# A four-helix minibinder against a polyvalent-protein-associated domain from Oceanospirillales

## The target and its site

The target is a large polyvalent protein-associated domain-containing protein from Oceanospirillales, and the chain used here may be only one domain of it. The structures are models, and computed interface scores, not experiments, decide every statement about binding on this page.

Target sequence: MGEKMFQYASSSQFASERWLNNSPIKLSHNKIPHPLSLLLAECFKTIMLNEQGDEPSDLFKASRTADQKLKILYYAKPEEMSARAFEAFVEDTKPTSTFLVKGSRYSEEAKMGLYPQGEQRHRVNKAFHNYFSLLGHALK

The binder is a 79-residue minibinder made of four helices.

Starting binder sequence: SLVERLRELVADPDSTFEEQLEVIGEIAASDPGKRRKVARFFERLAEFVERHPDDPEIREAVREALELLVEELEELEAQ

Backbone model:
Amino acid sequence: MGEKMFQYASSSQFASERWLNNSPIKLSHNKIPHPLSLLLAECFKTIMLNEQGDEPSDLFKASRTADQKLKILYYAKPEEMSARAFEAFVEDTKPTSTFLVKGSRYSEEAKMGLYPQGEQRHRVNKAFHNYFSLLGHALK
Amino acid sequence: SLVERLRELVADPDSTFEEQLEVIGEIAASDPGKRRKVARFFERLAEFVERHPDDPEIREAVREALELLVEELEELEAQ
């Protein structure tokens, strides 16, 4: 079941999906990795793998469970998990009380574990923060 | 509206990326449908960053990604 969500081979449209599929080794990347690429890879790791990097993350497990129950391939797509993780990150960077909807914490999807939670959410948010901080420096 | 404010920031050469991200975060917090468009903005940037661009290329790609985001958000509001 999970195998089908990875049929984007090396020509994948999404960076998150290429990362998860572990695209054929890019030999040029064995030298000195681009700093933004390292921070982006950390974002993907915190989204899709546990802290040790040897098991699926809680978000990934919950997403596969939801897809299995619904008999679809949607929540466990790498690009969809990344999208939901980014949604949660931006909600946390602007946790203003003036807006009524906090979908990544209070929605039915959040209750199903389809957004990062707990310690994973902290790691995801830190990874995004590091990535966007460095990206912002490149724009100056 | 928040989307109008983002449009103004994107058009303003003196705005900062941090200011733009702040408004993007407010948009995502305000509306679940718009939040999905915000998530697509991240993936577009991620796909571009994987090509190891230099700083001028990053500036251009971010500008293009922001314009696409604003267009998508404006389309949602027009519904």

The site is mostly helical. Its centre is nonpolar, with target residues L36, L40, F44, F86, F132, L135 and L139. Around this lie charged target residues, including E79, E80, E87 and K94, and the polar H34. In the starting model, binder helices 2 and 3 cover much of the centre, while the following loop and helix 4 reach target residues H34 and A138 to K140.

## Helix 3 over the aromatic pocket

The first mutant carries E26N, R35I, F42Y and I58M. In the starting design, binder E26 pairs with target K94, R35 grazes E87 and Y115, F42 fills a pocket lined by L40, F44, F86, F128, Y131 and F132, and I58 rests on A138. The result is a large predicted loss, so the starting design remains the working design. The model no longer places any of the four new side chains reliably. One possible reason is the hydroxyl that F42Y brings to a largely nonpolar pocket, but the four substitutions are not separated.

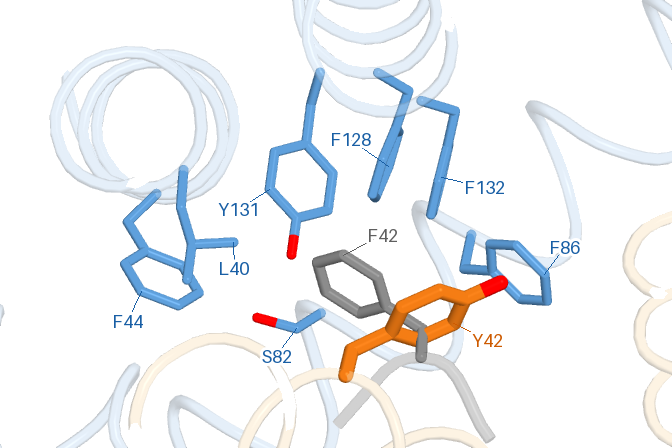
Close-up of F42Y with target residues L40, F44, S82, F86, F128, Y131 and F132; the old side chain is gray, the new one orange and the target's residues blue. Only one of the repeated predictions is pictured each time, with dashes for its possible hydrogen bonds; the description keeps to bonds found in a majority of the models.

E22L and E43F make up the next mutant. Binder E22 lies near target K94, and E43 touches F14 and hydrogen-bonds to S16. Together they bring a plain predicted loss, and the working design stays as it is. L22 now sits against K94, while F43 turns to F44, P78 and E79. Removing E22's negative charge beside the positive K94 may contribute.

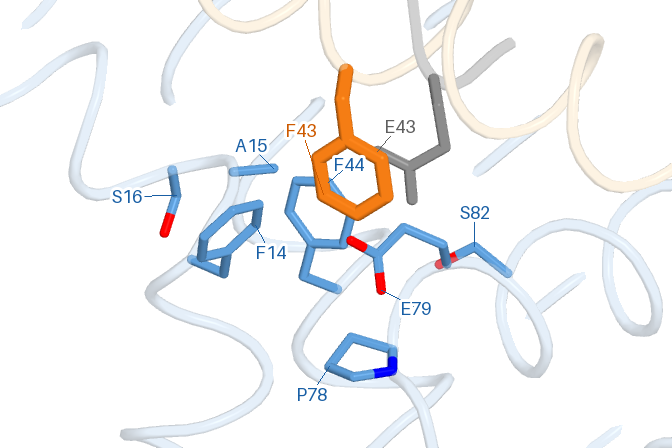
Close-up of E43F with target residues F14, A15, S16, F44, P78, E79 and S82.

Four substitutions on helix 3 follow: R36H, V38F, A39Y and E47W. Binder R36 bonds to target Y74 and forms a salt bridge with E80, V38 lies on F86, A39 on A83, and E47 only skims the stretch from Q13 to R18. The prediction is a large loss, and nothing is carried forward. H36 loses its partners, F38 keeps F86, Y39 touches A83 and E87, and W47 spreads over Y8, A9, F14 and R18. New contacts evidently don't guarantee a better score; the added bulk, notably at position 39, may crowd the interface.

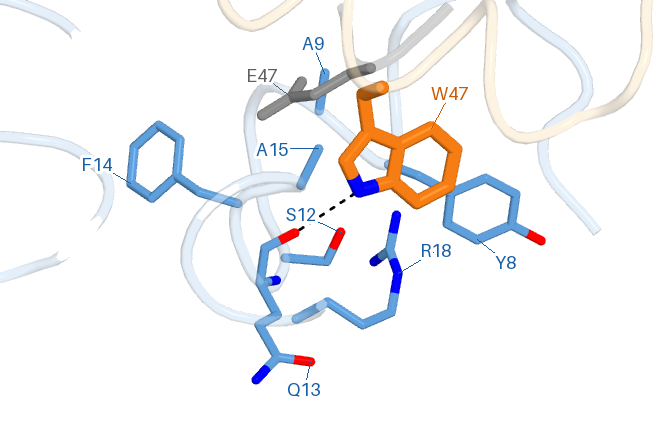
Close-up of E47W with target residues Y8, A9, S12, Q13, F14, A15 and R18.

Next come G25K, R35D, E43D and V62P. Binder G25 lies close to target V90 and K94, R35 is near E87 and Y115, E43 contacts F14 and S16, and V62 touches L139. This mutant also shows a large predicted loss, and the working design is unchanged. The binder shifts on the target, although D43 and P62 keep their predecessors' contacts and K25 gains a hydrogen bond to T93. D35 now places a negative charge near the negative E87, a likely source of repulsion.

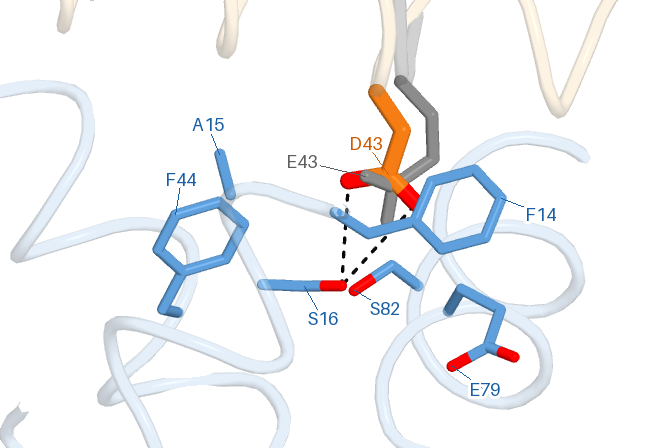
Close-up of E43D with target residues F14, A15, S16, F44, E79 and S82.

## Helix 4 against the target's C-terminal leucines

This mutant pairs R36Q with I58L. Binder R36 holds target Y74 and E80, and I58 rests on A138. A predicted gain results, and both substitutions enter the working design. Q36 has no lasting target contact, whereas L58 reaches L36 and L135. That nonpolar match is a plausible contribution, though the two changes are never tested apart.

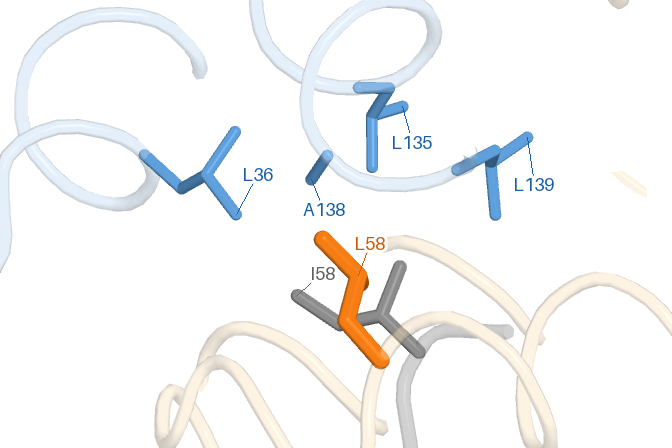
Close-up of I58L with target residues L36, L135, A138 and L139.

F42S and L58V are then combined. In the working design, binder F42 lies against target F86 and F132, and L58 against L36 and L135. The predicted loss is large, and both are dropped. S42 holds nothing steadily, and V58 merely brushes L135 and L139. Both new side chains are smaller, and S42 is also polar, so lost nonpolar contact is the likely reason.

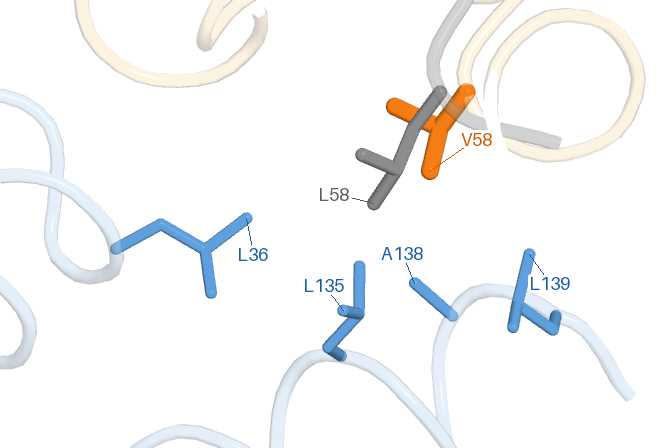
Close-up of L58V with target residues L36, L135, A138 and L139.

## Helix 2 and the loop before helix 4

L21N and E50K change helices 2 and 3. Binder L21 packs between target F86 and F132; E50 contacts A15 and forms a salt bridge with R18. Again the model predicts a large loss, leaving the working design as it was. N21 keeps F86 but not F132, and K50 gives up the salt bridge, only grazing P24 and S37. A polar amide is probably a poor partner for the two phenylalanines.

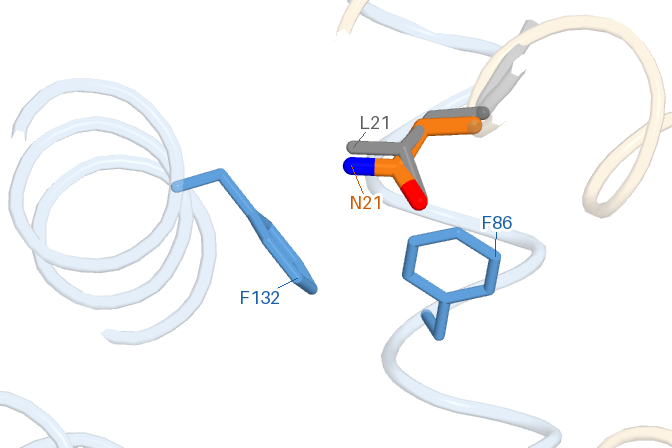
Close-up of L21N with target residues F86 and F132.

The next mutant holds F17V, P53N, D54S and A61Y. Binder F17 covers target F132, L135, G136 and L139, P53 touches H34 and hydrogen-bonds to it through its own backbone, D54 is near H34, and A61 is near M5. There is no predicted change, and the working design is kept. V17 retains F132 and G136, N53 adds a hydrogen bond to S37, S54 stays near H34, and Y61 finds no steady partner. The binder also shifts, so gains and losses elsewhere may offset each other.

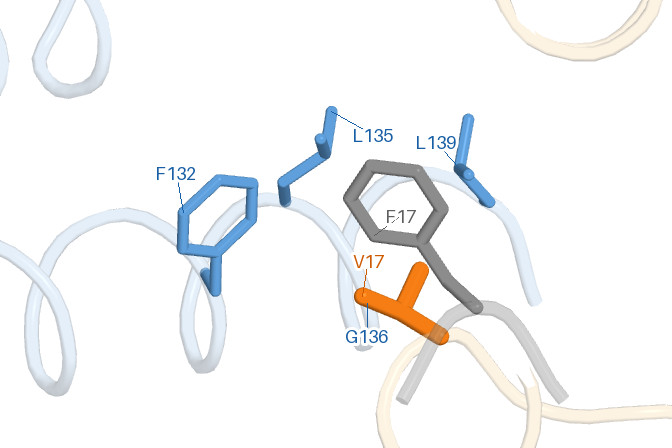
Close-up of F17V with target residues F132, L135, G136 and L139.

## Helix 3 from its first turn to its middle

P32R and A39G are made together. Binder P32 has no steady target contact, and A39 lies lightly against E79 and A83. The pair yields a predicted gain and is carried forward. R32 hydrogen-bonds to target Y75 and forms a salt bridge with E109, while G39 keeps the same light contacts as A39. The new pairing of opposite charges is a likely help, but A39G is not tested separately.

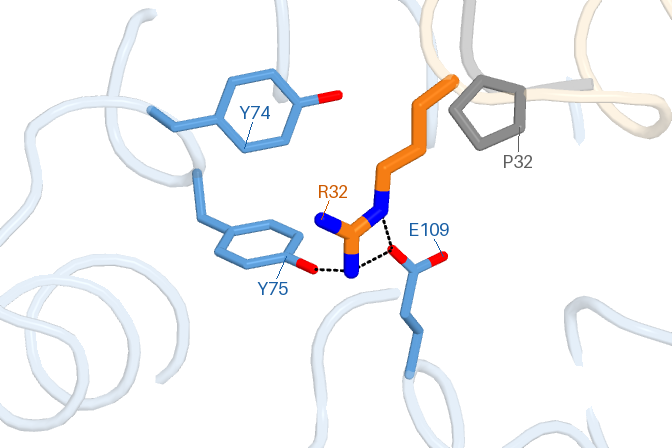
Close-up of P32R with target residues Y74, Y75 and E109.

In the mutant with E22Q and F42W, binder E22 starts against target K94 and F42 against F132. A large predicted loss follows, and neither substitution is kept. Q22 stays on K94 without the negative charge. W42 touches far more than F42 did: L40, C43, F44, S82, F86, F128, Y131 and F132. The contacts don't explain the size of this loss.

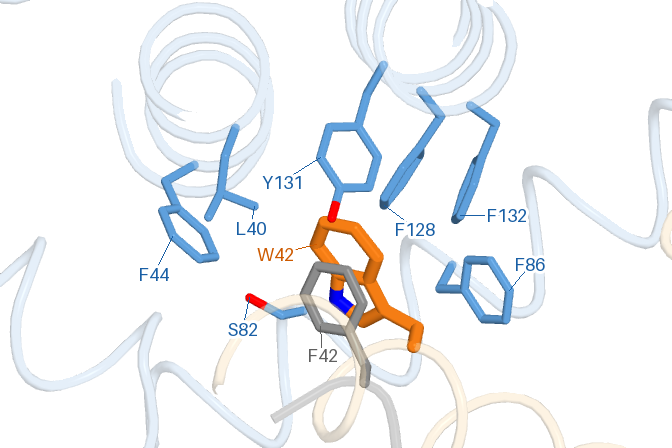
Close-up of F42W with target residues L40, F44, S82, F86, F128, Y131 and F132.

L45E and A46F are neighbours on helix 3. Binder L45 grazes target Y131 and L135, and A46 sits on L40. For this mutant the score is essentially level, and the working design stays. E45 hydrogen-bonds to Y131, and F46 extends over L40, F44 and Y131. Meanwhile binder H52 loses H34 and S37, which may cancel the new contacts.

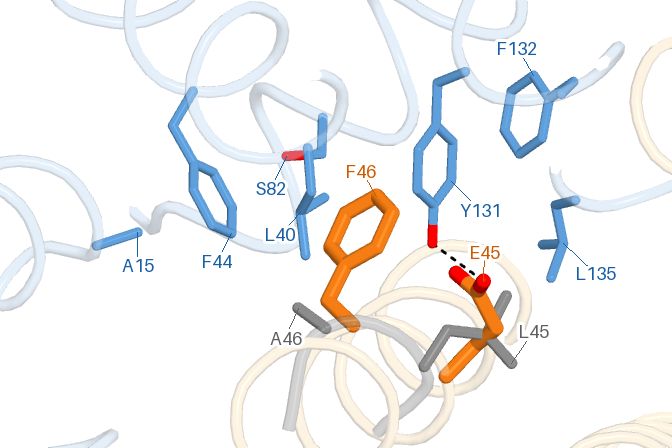
Close-up of A46F and L45E with target residues A15, L40, F44, S82, Y131, F132 and L135.

## The edge of helix 2 and the polar rim

A29N and R59H come next. Binder A29 sits on target E87; R59 lies on L139 and its side chain bonds to the backbone of A138 and K140. The outcome is a large predicted loss, with nothing carried forward. N29 leaves E87 and only skims E91 and V101, while H59 keeps L139 but not the backbone bonds. The larger, polar N29 may fit less well than the small alanine.

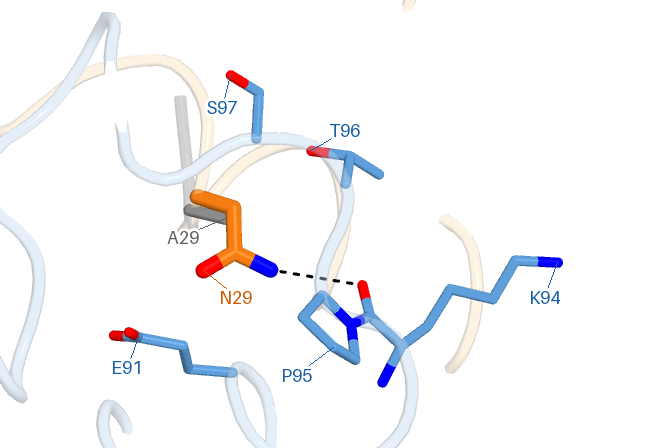
Close-up of A29N, with the old binder laid onto the new pose, and target residues E91, K94, P95, T96 and S97.

L21D is combined with A46H. Binder L21 contacts target F86 and F132, and A46 contacts L40. The model predicts a large loss, and the working design holds. Neither new side chain is placed reliably. A negative charge on D21 would suit the aromatic surroundings poorly, which is a likely part of the problem.

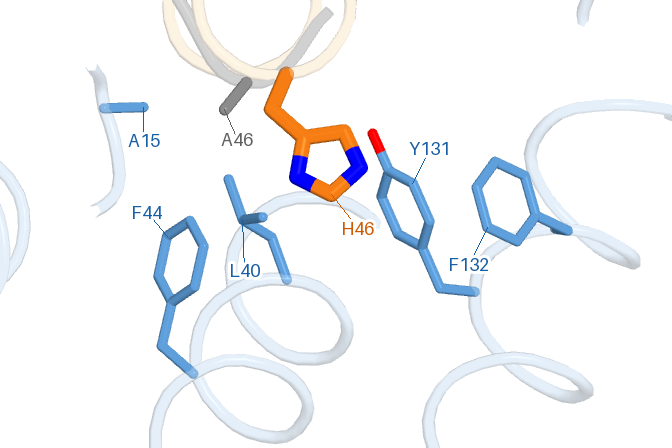
Close-up of A46H with target residues A15, L40, F44, Y131 and F132.

The mutant with R35Y, Q36H, H52Y and L58Y alters four contact positions. In the working design, binder R35 forms salt bridges with target E80, E87 and E109 and bonds to Y115; Q36 is near E80, H52 holds H34 and S37, and L58 lies on L135. The change is a large predicted loss, and all four are dropped. The binder shifts, Y35 and Y52 lack steady contacts, H36 brushes E87, and Y58 bonds to H34 and touches L36. Losing R35's positive charge amid three glutamates is a likely reason.

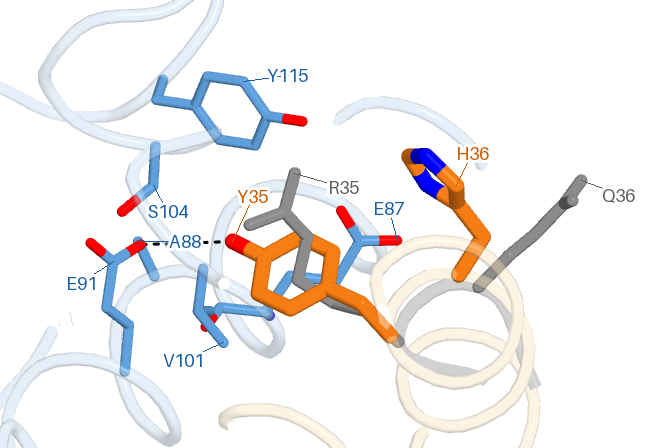
Close-up of R35Y and Q36H, with the old binder laid onto the new pose, and target residues E87, A88, E91, V101, S104 and Y115.

## Helix 3 and the turn into helix 4

G33E, F42L, E43M and D55R are tested as a set. Binder G33 has no steady contact, F42 lies on target F132, E43 bonds to S16 and the backbone of A15 but sits near the like-charged E79, and D55 rests on A138. The set gives a predicted gain and joins the working design. E33 still touches nothing steadily, L42 packs against S82 and F86, and M43 against F44, P78 and E79. R55's side chain bonds to the backbone of A138 and K140, which may help, though no single substitution can be credited.

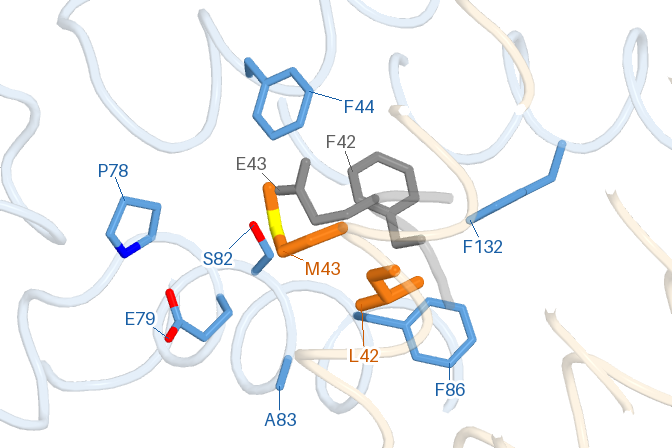
Close-up of E43M and F42L with target residues F44, P78, E79, S82, A83, F86 and F132.

R40Q and R59E remove two positive charges. Binder R40 passes near target E79, and R59's side chain bonds to the backbone of L139 and K140. The score barely moves, so there is no predicted change and the working design is retained. Q40 stays near E79, but E59 only grazes L139, and R55 loses its bond to the backbone of A138. The contacts alone don't show why these losses cost so little.

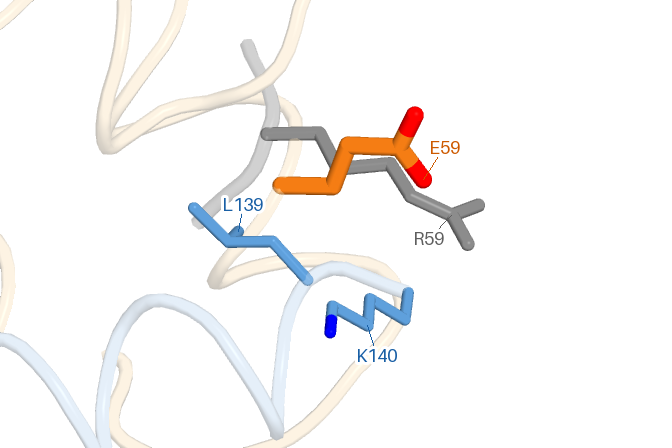
Close-up of R59E with target residues L139 and K140.

## The final complex

The overall best is the design that carries R36Q, I58L, P32R, A39G, G33E, F42L, E43M and D55R. Relative to the starting design, it shows a large predicted gain, and its modelled interface is confident.

Final binder sequence: SLVERLRELVADPDSTFEEQLEVIGEIAASDREKRQKVGRFLMRLAEFVERHPDRPELREAVREALELLVEELEELEAQ

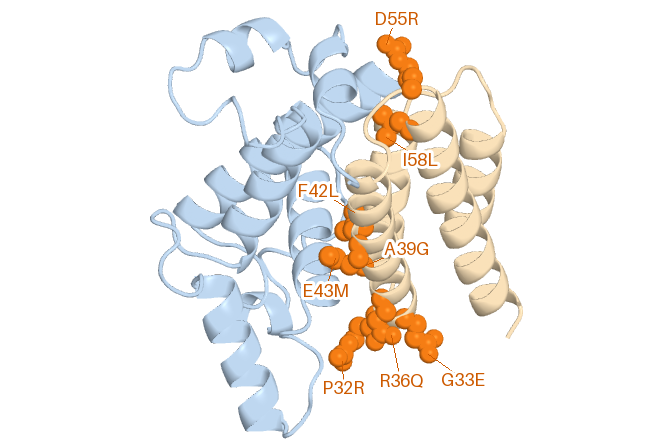
The whole final complex, with the target pale blue, the binder pale orange and the side chains that differ from the start shown as orange spheres.

## What this target wants from a binder

The predictions favor a nonpolar core. Binder F17, L21, L42, M43, L45, A46, V49 and L58 meet the target's leucines and phenylalanines. Position 21 looks least suited to polar side chains, since N and D both appear in mutants with large losses. At position 42, Y, S and W all occur in losing combinations, while L belongs to a gaining one, so a nonpolar side chain of moderate size is the safer choice. Position 58 tells a similar story: L is favored, and M, V and Y fall in losing sets. Positions 17, 45 and 46 seem more tolerant, although H46 appears in a loss.

The rim favors charge that complements the target. Binder R35 and R32 face target glutamates, and I, D and Y at position 35 all accompany large losses. Negative E22 and E26 suit the neighbourhood of K94. R55 reaches the backbone near the target's C-terminus, whereas R59 appears less essential there.

What to avoid, on these predictions, is polarity facing F86 and F132, negative charge near E87, and bulk where binder A29 and G39 lie close to the target. More contacts are not enough by themselves, as W42 and W47 show. Because every mutant combines substitutions, each of these lessons is a tendency and not an isolated effect.